Interviewer: The target is an N-acetyltransferase from Mesorhizobium: MFSIAWGTVPEINEGIAEFVGARIEGGYRGFGEHMSMAVLDGERLVAGLVFHNYSPETGVIEFSAASSSERWLTRPVLWAMFDYAFNQAKCQMVLMRVSELNRTWNGRGIRRILRAYGFKETRIDDLRGRGIAEMVYTLTDEAWASNGFHRQHAKEARIAA

The starting binder is a nanobody, numbered sequentially along its chain: QVQLQESGGGLVQPGGSLRLSCAASGFTFGDYYMSWVRQAPGEGREWVSRISFVGSLTYYADSVKGRFTIARDNVKNTLYLLMDSLKSDDTAVYYCARVRLTPNGDESYSYWGQGTQVTVSS

The two are predicted to dock like this:
């Protein structure tokens, strides 16, 4: 069972972002202002998520993620990610950018899961350099609110509030 | 089984240098922050330095800033402490410690090595 820890302490926030940045194609050099989240197996960091490029004027936030383990996208993790973006940051849309060359992305069925979750996929040719497309995934607050993945979890969270 | 084995300690004159190593095994080394902690005779343990998962973020106690350098090699599963401009106050047993990541950021350690003695005397 995985647990979740938010980067509310600056040193931990930066360490999770470093973990993600080192694993994203192109040697990413930072995210600017960000909030990060760890997925833990006991004390071991198995995945990190970074919420960045927040635009309050448009209600859009981007997230980036990387893992050192497989099958970390559990329902509780998905709830925590999008509860942060939609309920706490009050965004209308979440954005994710993935290189078309990402072998883990293409070989693990994750795209199928994200489509079932309500994401739309858009290909933008050459955005990662000549001949390499960026795959852009977007999720609206409406699509998230209406998906069946979190109906019971959302009900429980409203009652506890 | 988690193992941390420190080495590289010894006797050195003030102003000298040493390089400590810590060989790690039994866990996925790159998935943890690591720290150096030291204990002088008759004193409690004192945090010295900490390094992030990949090694690009490093943190030092004020007493060692500018003199000590922490580094890691995640291919060789090894933690390092490069110590320059050593003083008698640096005399201690130095421990390699695996950091327990907590949501509130409290510094705690789930495992330590047996330590290596550093003695700075003229």
């Amino acid at each position: 069972m995985f647990s979740i820890a938010w980067g509310t302490v600056p040193e931990i926030n930066e360490g999770i972002a470093e973990f993600v940045g080192a694993r994203i194609e192109g040697g990413y050099r930072g995210f600017g202002e960000h909030m990060s989240m760890a997925v833990l197996d006991g004390e071991r960091l198995v995945a990190g998520l970074v919420f960045h490029n927040y635009s309050p004027e448009t209600g859009v936030i981007e997230f980036s993620a990387a893992s050192s383990s497989e099958r970390w996208l559990t329902r509780p993790v998905l709830w925590a990610m999008f509860d942060y973006a939609f309920n706490q940051a009050k965004c209308q849309m979440v954005l994710m950018r993935v290189s078309e060359l990402n072998r883990t992305w293409n070989g693990r069925g994750i795209r199928r899961i994200l489509r079932a979750y309500g994401f739309k996929e858009t290909r933008i040719d050459d955005l990662r350099g000549r001949g390499i497309a960026e795959m852009v995934y977007t999720l609206t607050d409406e699509a998230w609110a209406s998906n069946g993945f979190h109906r019971q979890h959302a009900k429980e969270a409203r009652i506890a509030a | 089984q988690v193992q941390l084995q420190e080495s590289g300690g010894g006797l050195v004159q003030p102003g000298g240098s040493l390089r400590l190593s810590c060989a790690a095994s039994g866990f996925t080394f790159g998935d943890y922050y690591m720290s150096w902690v030291r204990q002088a005779p008759g004193e409690g343990r004192e945090w010295v330095s900490r390094i992030s998962f990949v090694g690009s973020l490093t943190y030092y106690a004020d007493s060692v800033k500018g003199r000590f350098t922490i580094a890691r090699d995640n291919v060789k599963n090894t933690l390092y402490l490069l110590m320059d401009s050593l003083k008698s106050d640096d005399t201690a047993v130095y421990y390699c410690a695996r950091v327990r990541l907590t949501p509130n950021g409290d510094e705690s350690y789930s495992y330590w090595g047996q330590g290596t003695q550093v003695t700075v005397s003229s």

Designer: Every structure and binding outcome here is a computed prediction, not a measurement.

Interviewer: The first step swaps binder leucine 57 to lysine, tyrosine 59 to glutamine and arginine 100 to leucine. What happens?

Designer: Predicted affinity decreases sharply, and no reliable pose emerges. In the starting design, these residues meet target Glu14, Glu11 and Glu43, respectively. Leucine cannot keep Arg100's salt bridge, which may contribute. The starting design remains the reference.

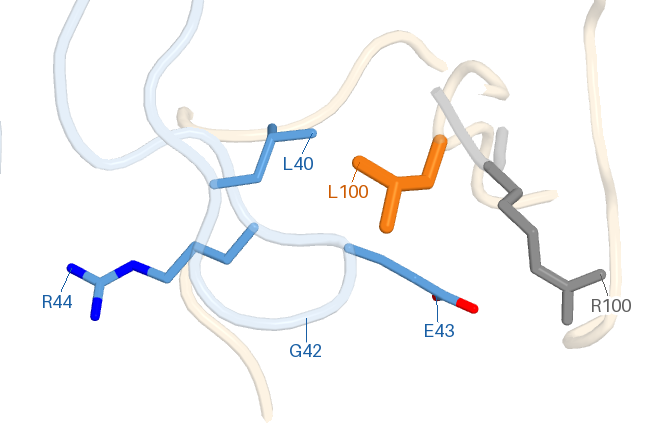
Arginine 100 to leucine, overlaid on the earlier pose near target Glu43 and Arg44, with the old side chain gray, the new orange and target residues blue. These views use one predicted model apiece and draw its polar contacts as dashes; the description keeps to bonds found in a majority of the models.

Interviewer: What about aspartate 31 to glutamate, serine 56 to methionine and proline 103 to valine?

Designer: A large predicted loss, with the binder's placement uncertain. Methionine lacks the hydroxyl that bonds to target Glu18, while the other swaps could disturb contacts with target Arg44, Ser68 and Ala5. Their effects can't be separated.

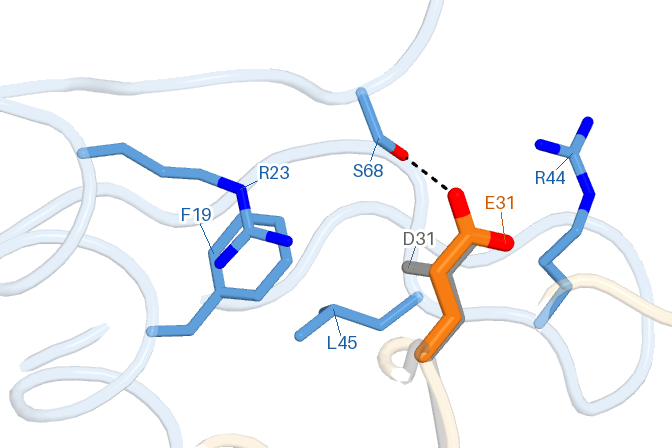
Aspartate 31 to glutamate, near target Arg44, Leu45 and Ser68.

Interviewer: Glycine 55 to isoleucine, arginine 100 to histidine and serine 110 to lysine?

Designer: The variant underperforms badly in silico and has no dependable pose. Binder Gly55 bonds to target Glu18 through its backbone, in a loop that isoleucine might strain. The other two swaps alter polar partners of target Glu43.

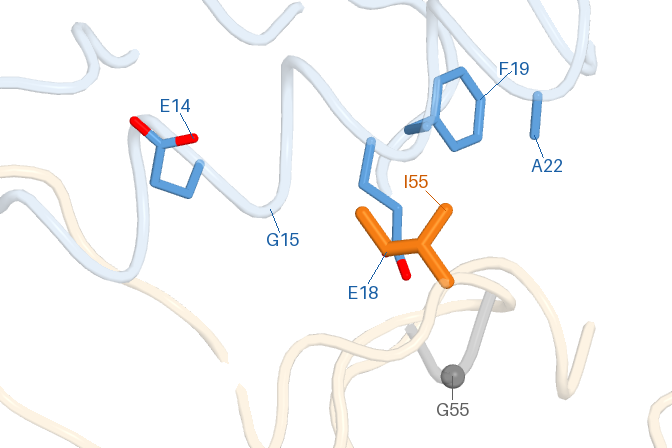
Glycine 55 to isoleucine, overlaid on the earlier pose near target Glu18.

Interviewer: And serine 52 to aspartate alone?

Designer: Predicted binding is greatly reduced, leaving no trustworthy complex. Binder Ser52 hydrogen-bonds to target Glu18, as does the backbone of binder residues 53 to 56. Aspartate probably replaces a donor with a repelling negative charge.

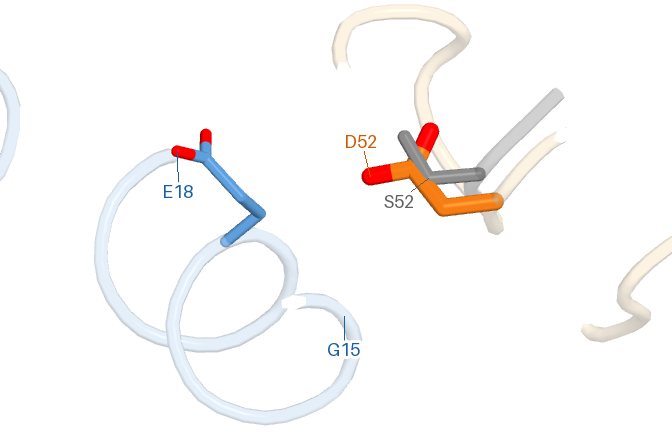
Serine 52 to aspartate, beside target Gly15 and Glu18.

Interviewer: How does aspartate 31 to glycine fare?

Designer: Predicted affinity increases greatly, making this the reference. The salt bridge to target Arg44 and hydrogen bond to target Ser68 give way to a backbone-to-backbone bond with target Leu45. Binder Thr28 now rests against target Arg44, and binder Leu57 against target Glu18, although binder Phe53 loses its contacts with target Glu18 and Phe19. The gain may come from the loop settling against the target's backbone.

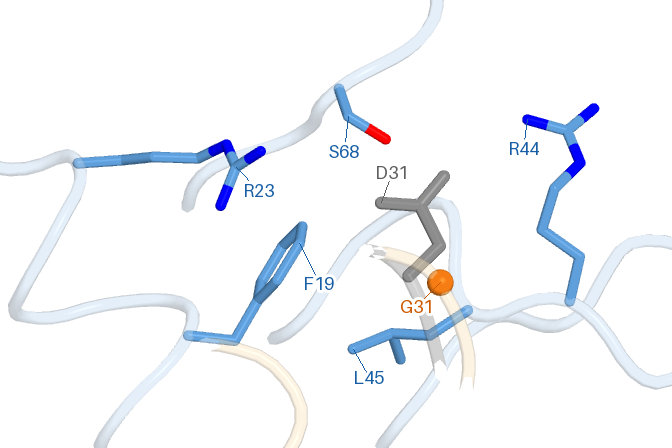
Aspartate 31 to glycine, near target Arg44, Leu45 and Ser68.

Interviewer: Serine 56 to threonine, glycine 105 to leucine and serine 108 to alanine?

Designer: This step outperforms the reference in silico, and all three swaps carry forward. Thr56 keeps both backbone and side-chain bonds to target Glu18. Where Gly105 only grazes the target, Leu105 lies against its Glu11 and Ile12. Position 108 makes no lasting contact either way. The added nonpolar packing is a plausible cause, though no swap is isolated.

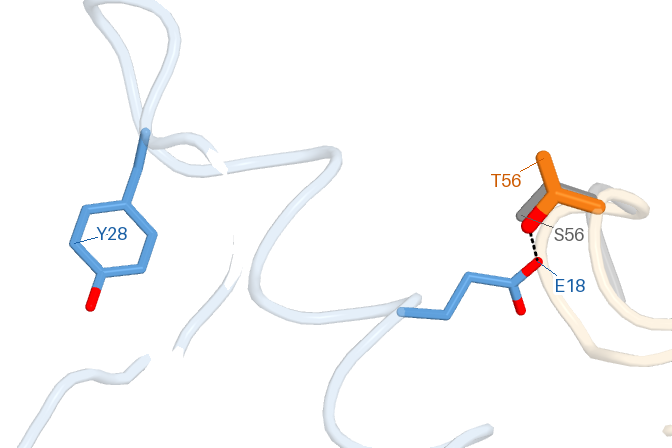
Serine 56 to threonine, with target Glu18 and Tyr28.

Interviewer: What of arginine 50 to lysine, threonine 56 to lysine and leucine 101 to tryptophan?

Designer: That is computed to be strongly unfavorable, with no clear docking. Lys50 may reach target Glu11 less well than arginine, Lys56 lacks the hydroxyl for target Glu18, and tryptophan may crowd target Ile12.

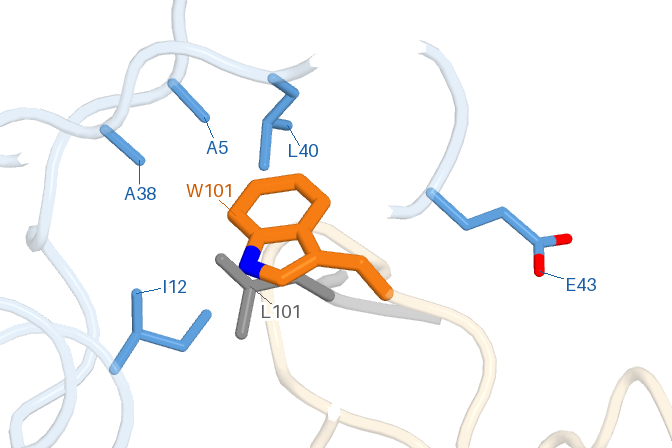
Leucine 101 to tryptophan, near target Ile12, Ala38 and Leu40.

Interviewer: Tyrosine 32 to lysine, tyrosine 33 to asparagine and valine 54 to alanine?

Designer: Predicted binding is much reduced, and the pose is unresolved. In the reference, Tyr32 leans on target Glu43 and Arg44, Tyr33 on target Glu11 and Gly15, and Val54 on target Glu18 and Ala22. Removing both rings and trimming the valine probably sacrifices too much packing.

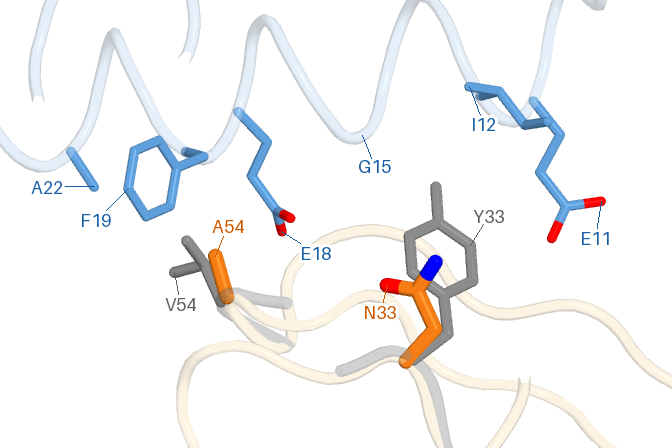
Tyrosine 33 to asparagine and valine 54 to alanine, overlaid on the earlier pose near target Glu11, Gly15, Glu18 and Ala22.

Interviewer: How about glycine 31 to arginine, arginine 98 to proline and threonine 102 to valine?

Designer: A predicted loss. Arg31 keeps the backbone bond to target Leu45 and adds packing, but approaches the like-charged target Arg23. Pro98 touches target Glu43 without the former salt bridge, and position 102 still only brushes target Ile12. Elsewhere, packing shifts and binder Gly55 loses its bond to target Glu18. Poorer charge matching may outweigh the new contacts.

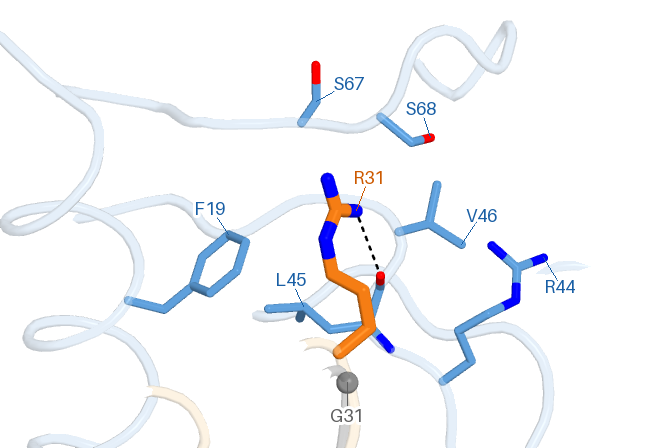
Glycine 31 to arginine, near target Phe19, Arg44, Leu45 and Ser68.

Interviewer: Glycine 31 to threonine, valine 54 to threonine and serine 110 to glutamine?

Designer: Predicted affinity decreases steeply, without a credible pose. Thr54 would bring a polar group toward target Ala22, glutamine may be too long for serine's bond to target Glu43, and Thr31 might shift the backbone beside target Leu45.

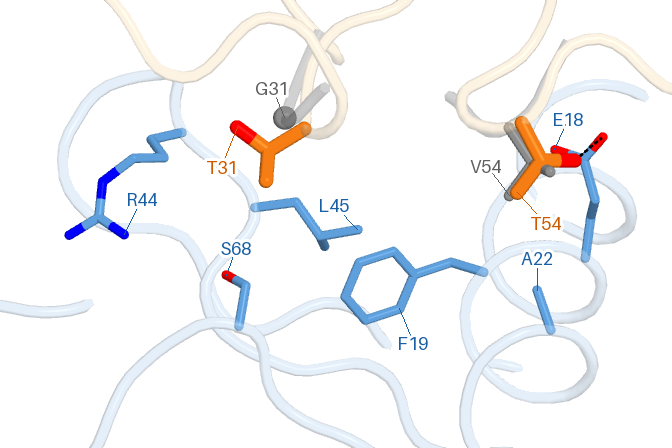
Valine 54 to threonine and glycine 31 to threonine, with target Glu18, Ala22 and Leu45.

Interviewer: And tyrosine 33 to glycine, serine 52 to threonine and leucine 105 to valine?

Designer: Together they underperform heavily in silico, and the binder can't be placed reliably. The swaps at 33 and 105 shrink side chains covering target Glu11, Ile12 and Gly15. Thr52 keeps a hydroxyl, but its methyl might crowd the loop around target Glu18.

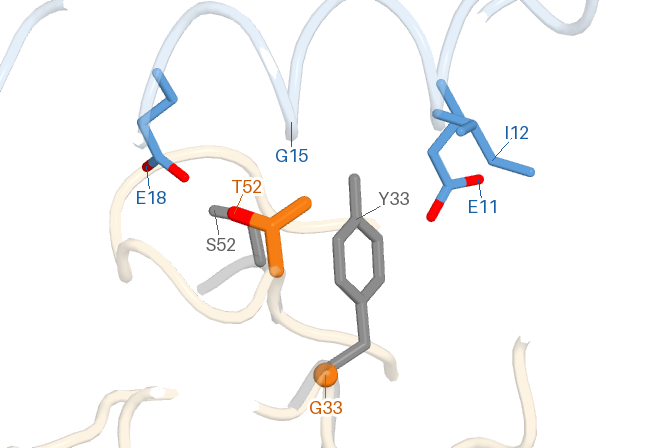
Tyrosine 33 to glycine and serine 52 to threonine, overlaid on the earlier pose near target Glu11, Gly15 and Glu18.

Interviewer: Glycine 31 to glutamate, tyrosine 59 to isoleucine and leucine 101 to aspartate?

Designer: The predicted loss is large and the complex ill-defined. Asp101 puts a charge where leucine meets the nonpolar target Ile12, which is probably costly. Tyr59's ring against target Glu11 also goes, and Glu31's share is unknown.

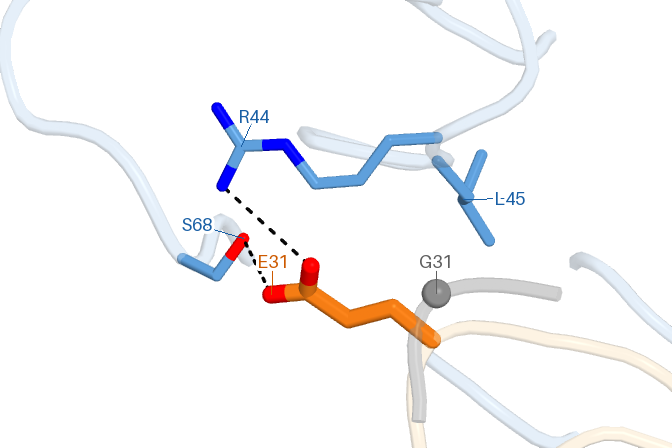
Glycine 31 to glutamate, near target Arg44, Leu45 and Ser68.

Interviewer: What does threonine 102 to isoleucine do by itself?

Designer: Predicted binding is reduced. Threonine hardly reaches target Ile12, whereas isoleucine nestles against target Ala5 and Leu40, and binder Thr56 adds packing against target Glu18. These contacts don't explain the loss.

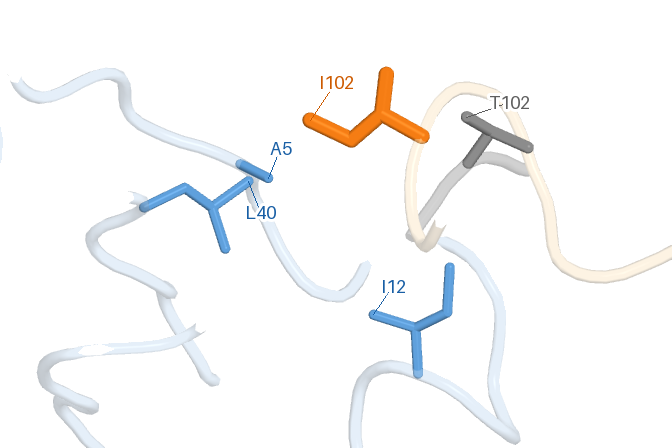
Threonine 102 to isoleucine, with target Ala5, Ile12 and Leu40.

Interviewer: Glycine 31 to aspartate, tyrosine 33 to phenylalanine and tyrosine 109 to phenylalanine?

Designer: A predicted gain, and the new reference. Asp31 recovers its links to target Arg44 and Ser68 while keeping the backbone bond to target Leu45, so that bond doesn't require glycine. Phe33 gives up a hydrogen bond to target Glu11's backbone but still covers that residue and Gly15. Position 109 has no stable contact, and binder Phe53 regains target Glu18 and Phe19. Having both kinds of contact at 31 may help, but the credit can't be divided.

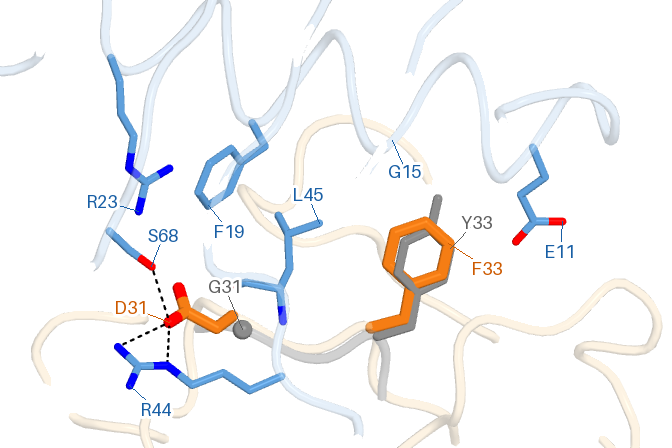
Glycine 31 to aspartate and tyrosine 33 to phenylalanine, with target Glu11, Gly15, Arg44 and Leu45.

Interviewer: What about aspartate 31 to serine, tyrosine 32 to leucine and leucine 57 to threonine?

Designer: The step is computed to be very unfavorable. Ser31 loses the salt bridge to target Arg44 and the bond to target Ser68, and Leu32 no longer reaches that arginine. Thr57 trades packing against target Glu14 and Glu18 for hydrogen bonds to the latter, while binder Phe53 and Val54 lose theirs. The new bonds apparently don't compensate.

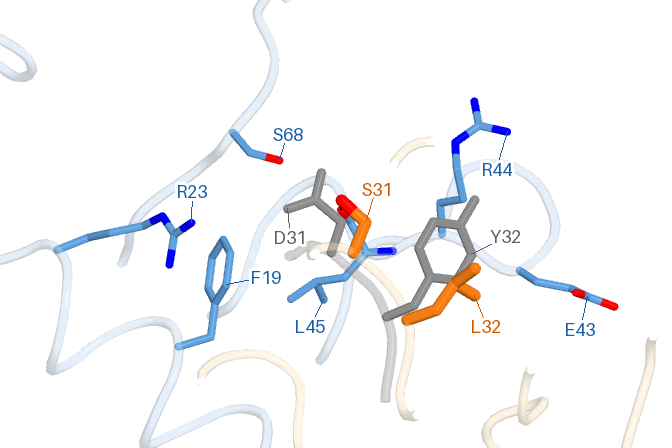
Aspartate 31 to serine and tyrosine 32 to leucine, near target Glu43, Arg44 and Ser68.

Interviewer: Phenylalanine 33 to leucine, tyrosine 59 to phenylalanine and arginine 100 to tyrosine?

Designer: Predicted affinity decreases markedly, with no convincing pose. Leucine may cover target Gly15 less well than a flat ring, Phe59 drops a hydroxyl from the ring against target Glu11, and Tyr100 removes a positive charge beside target Glu43.

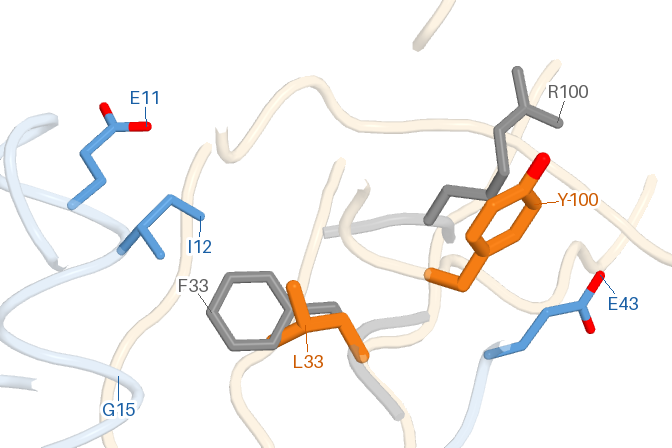
Phenylalanine 33 to leucine and arginine 100 to tyrosine, with target Glu11, Gly15 and Glu43.

Interviewer: Which design comes out best?

Designer: The reference carrying Phe33, Thr56, Leu105, Ala108 and Phe109, with Asp31 restored. Its interface is modelled with confidence, and its predicted binding is greatly improved over the start: QVQLQESGGGLVQPGGSLRLSCAASGFTFGDYFMSWVRQAPGEGREWVSRISFVGTLTYYADSVKGRFTIARDNVKNTLYLLMDSLKSDDTAVYYCARVRLTPNLDEAFSYWGQGTQVTVSS

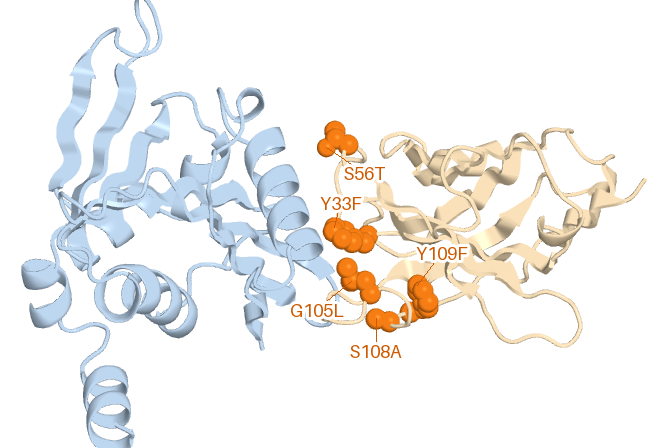
The whole final complex, target pale blue and binder pale orange, with side chains that differ from the start as orange spheres.

Interviewer: So what does this target want from a binder?

Designer: The predictions favor a loop of hydrogen-bond donors around target Glu18: small hydroxyl side chains at binder 52 and 56, plus the backbone of 53 to 56. Along that target helix, they favor binder rings at 33, 53 and 59 and aliphatic side chains at 54, 57, 101 and 105. Binder Arg50 pairs with target Glu11, and binder Arg98, Arg100 and Ser110 gather around target Glu43. Binder Tyr32 covers target Arg44, while aspartate or glycine at 31 can bond to target Leu45's backbone.

They disfavor aspartate at binder 52 and isoleucine at 102, despite the latter's extra packing. Less certainly, because those swaps come in groups, they disfavor removing the rings at 32 and 33, replacing the interface arginines, or putting charge or extra bulk at 101.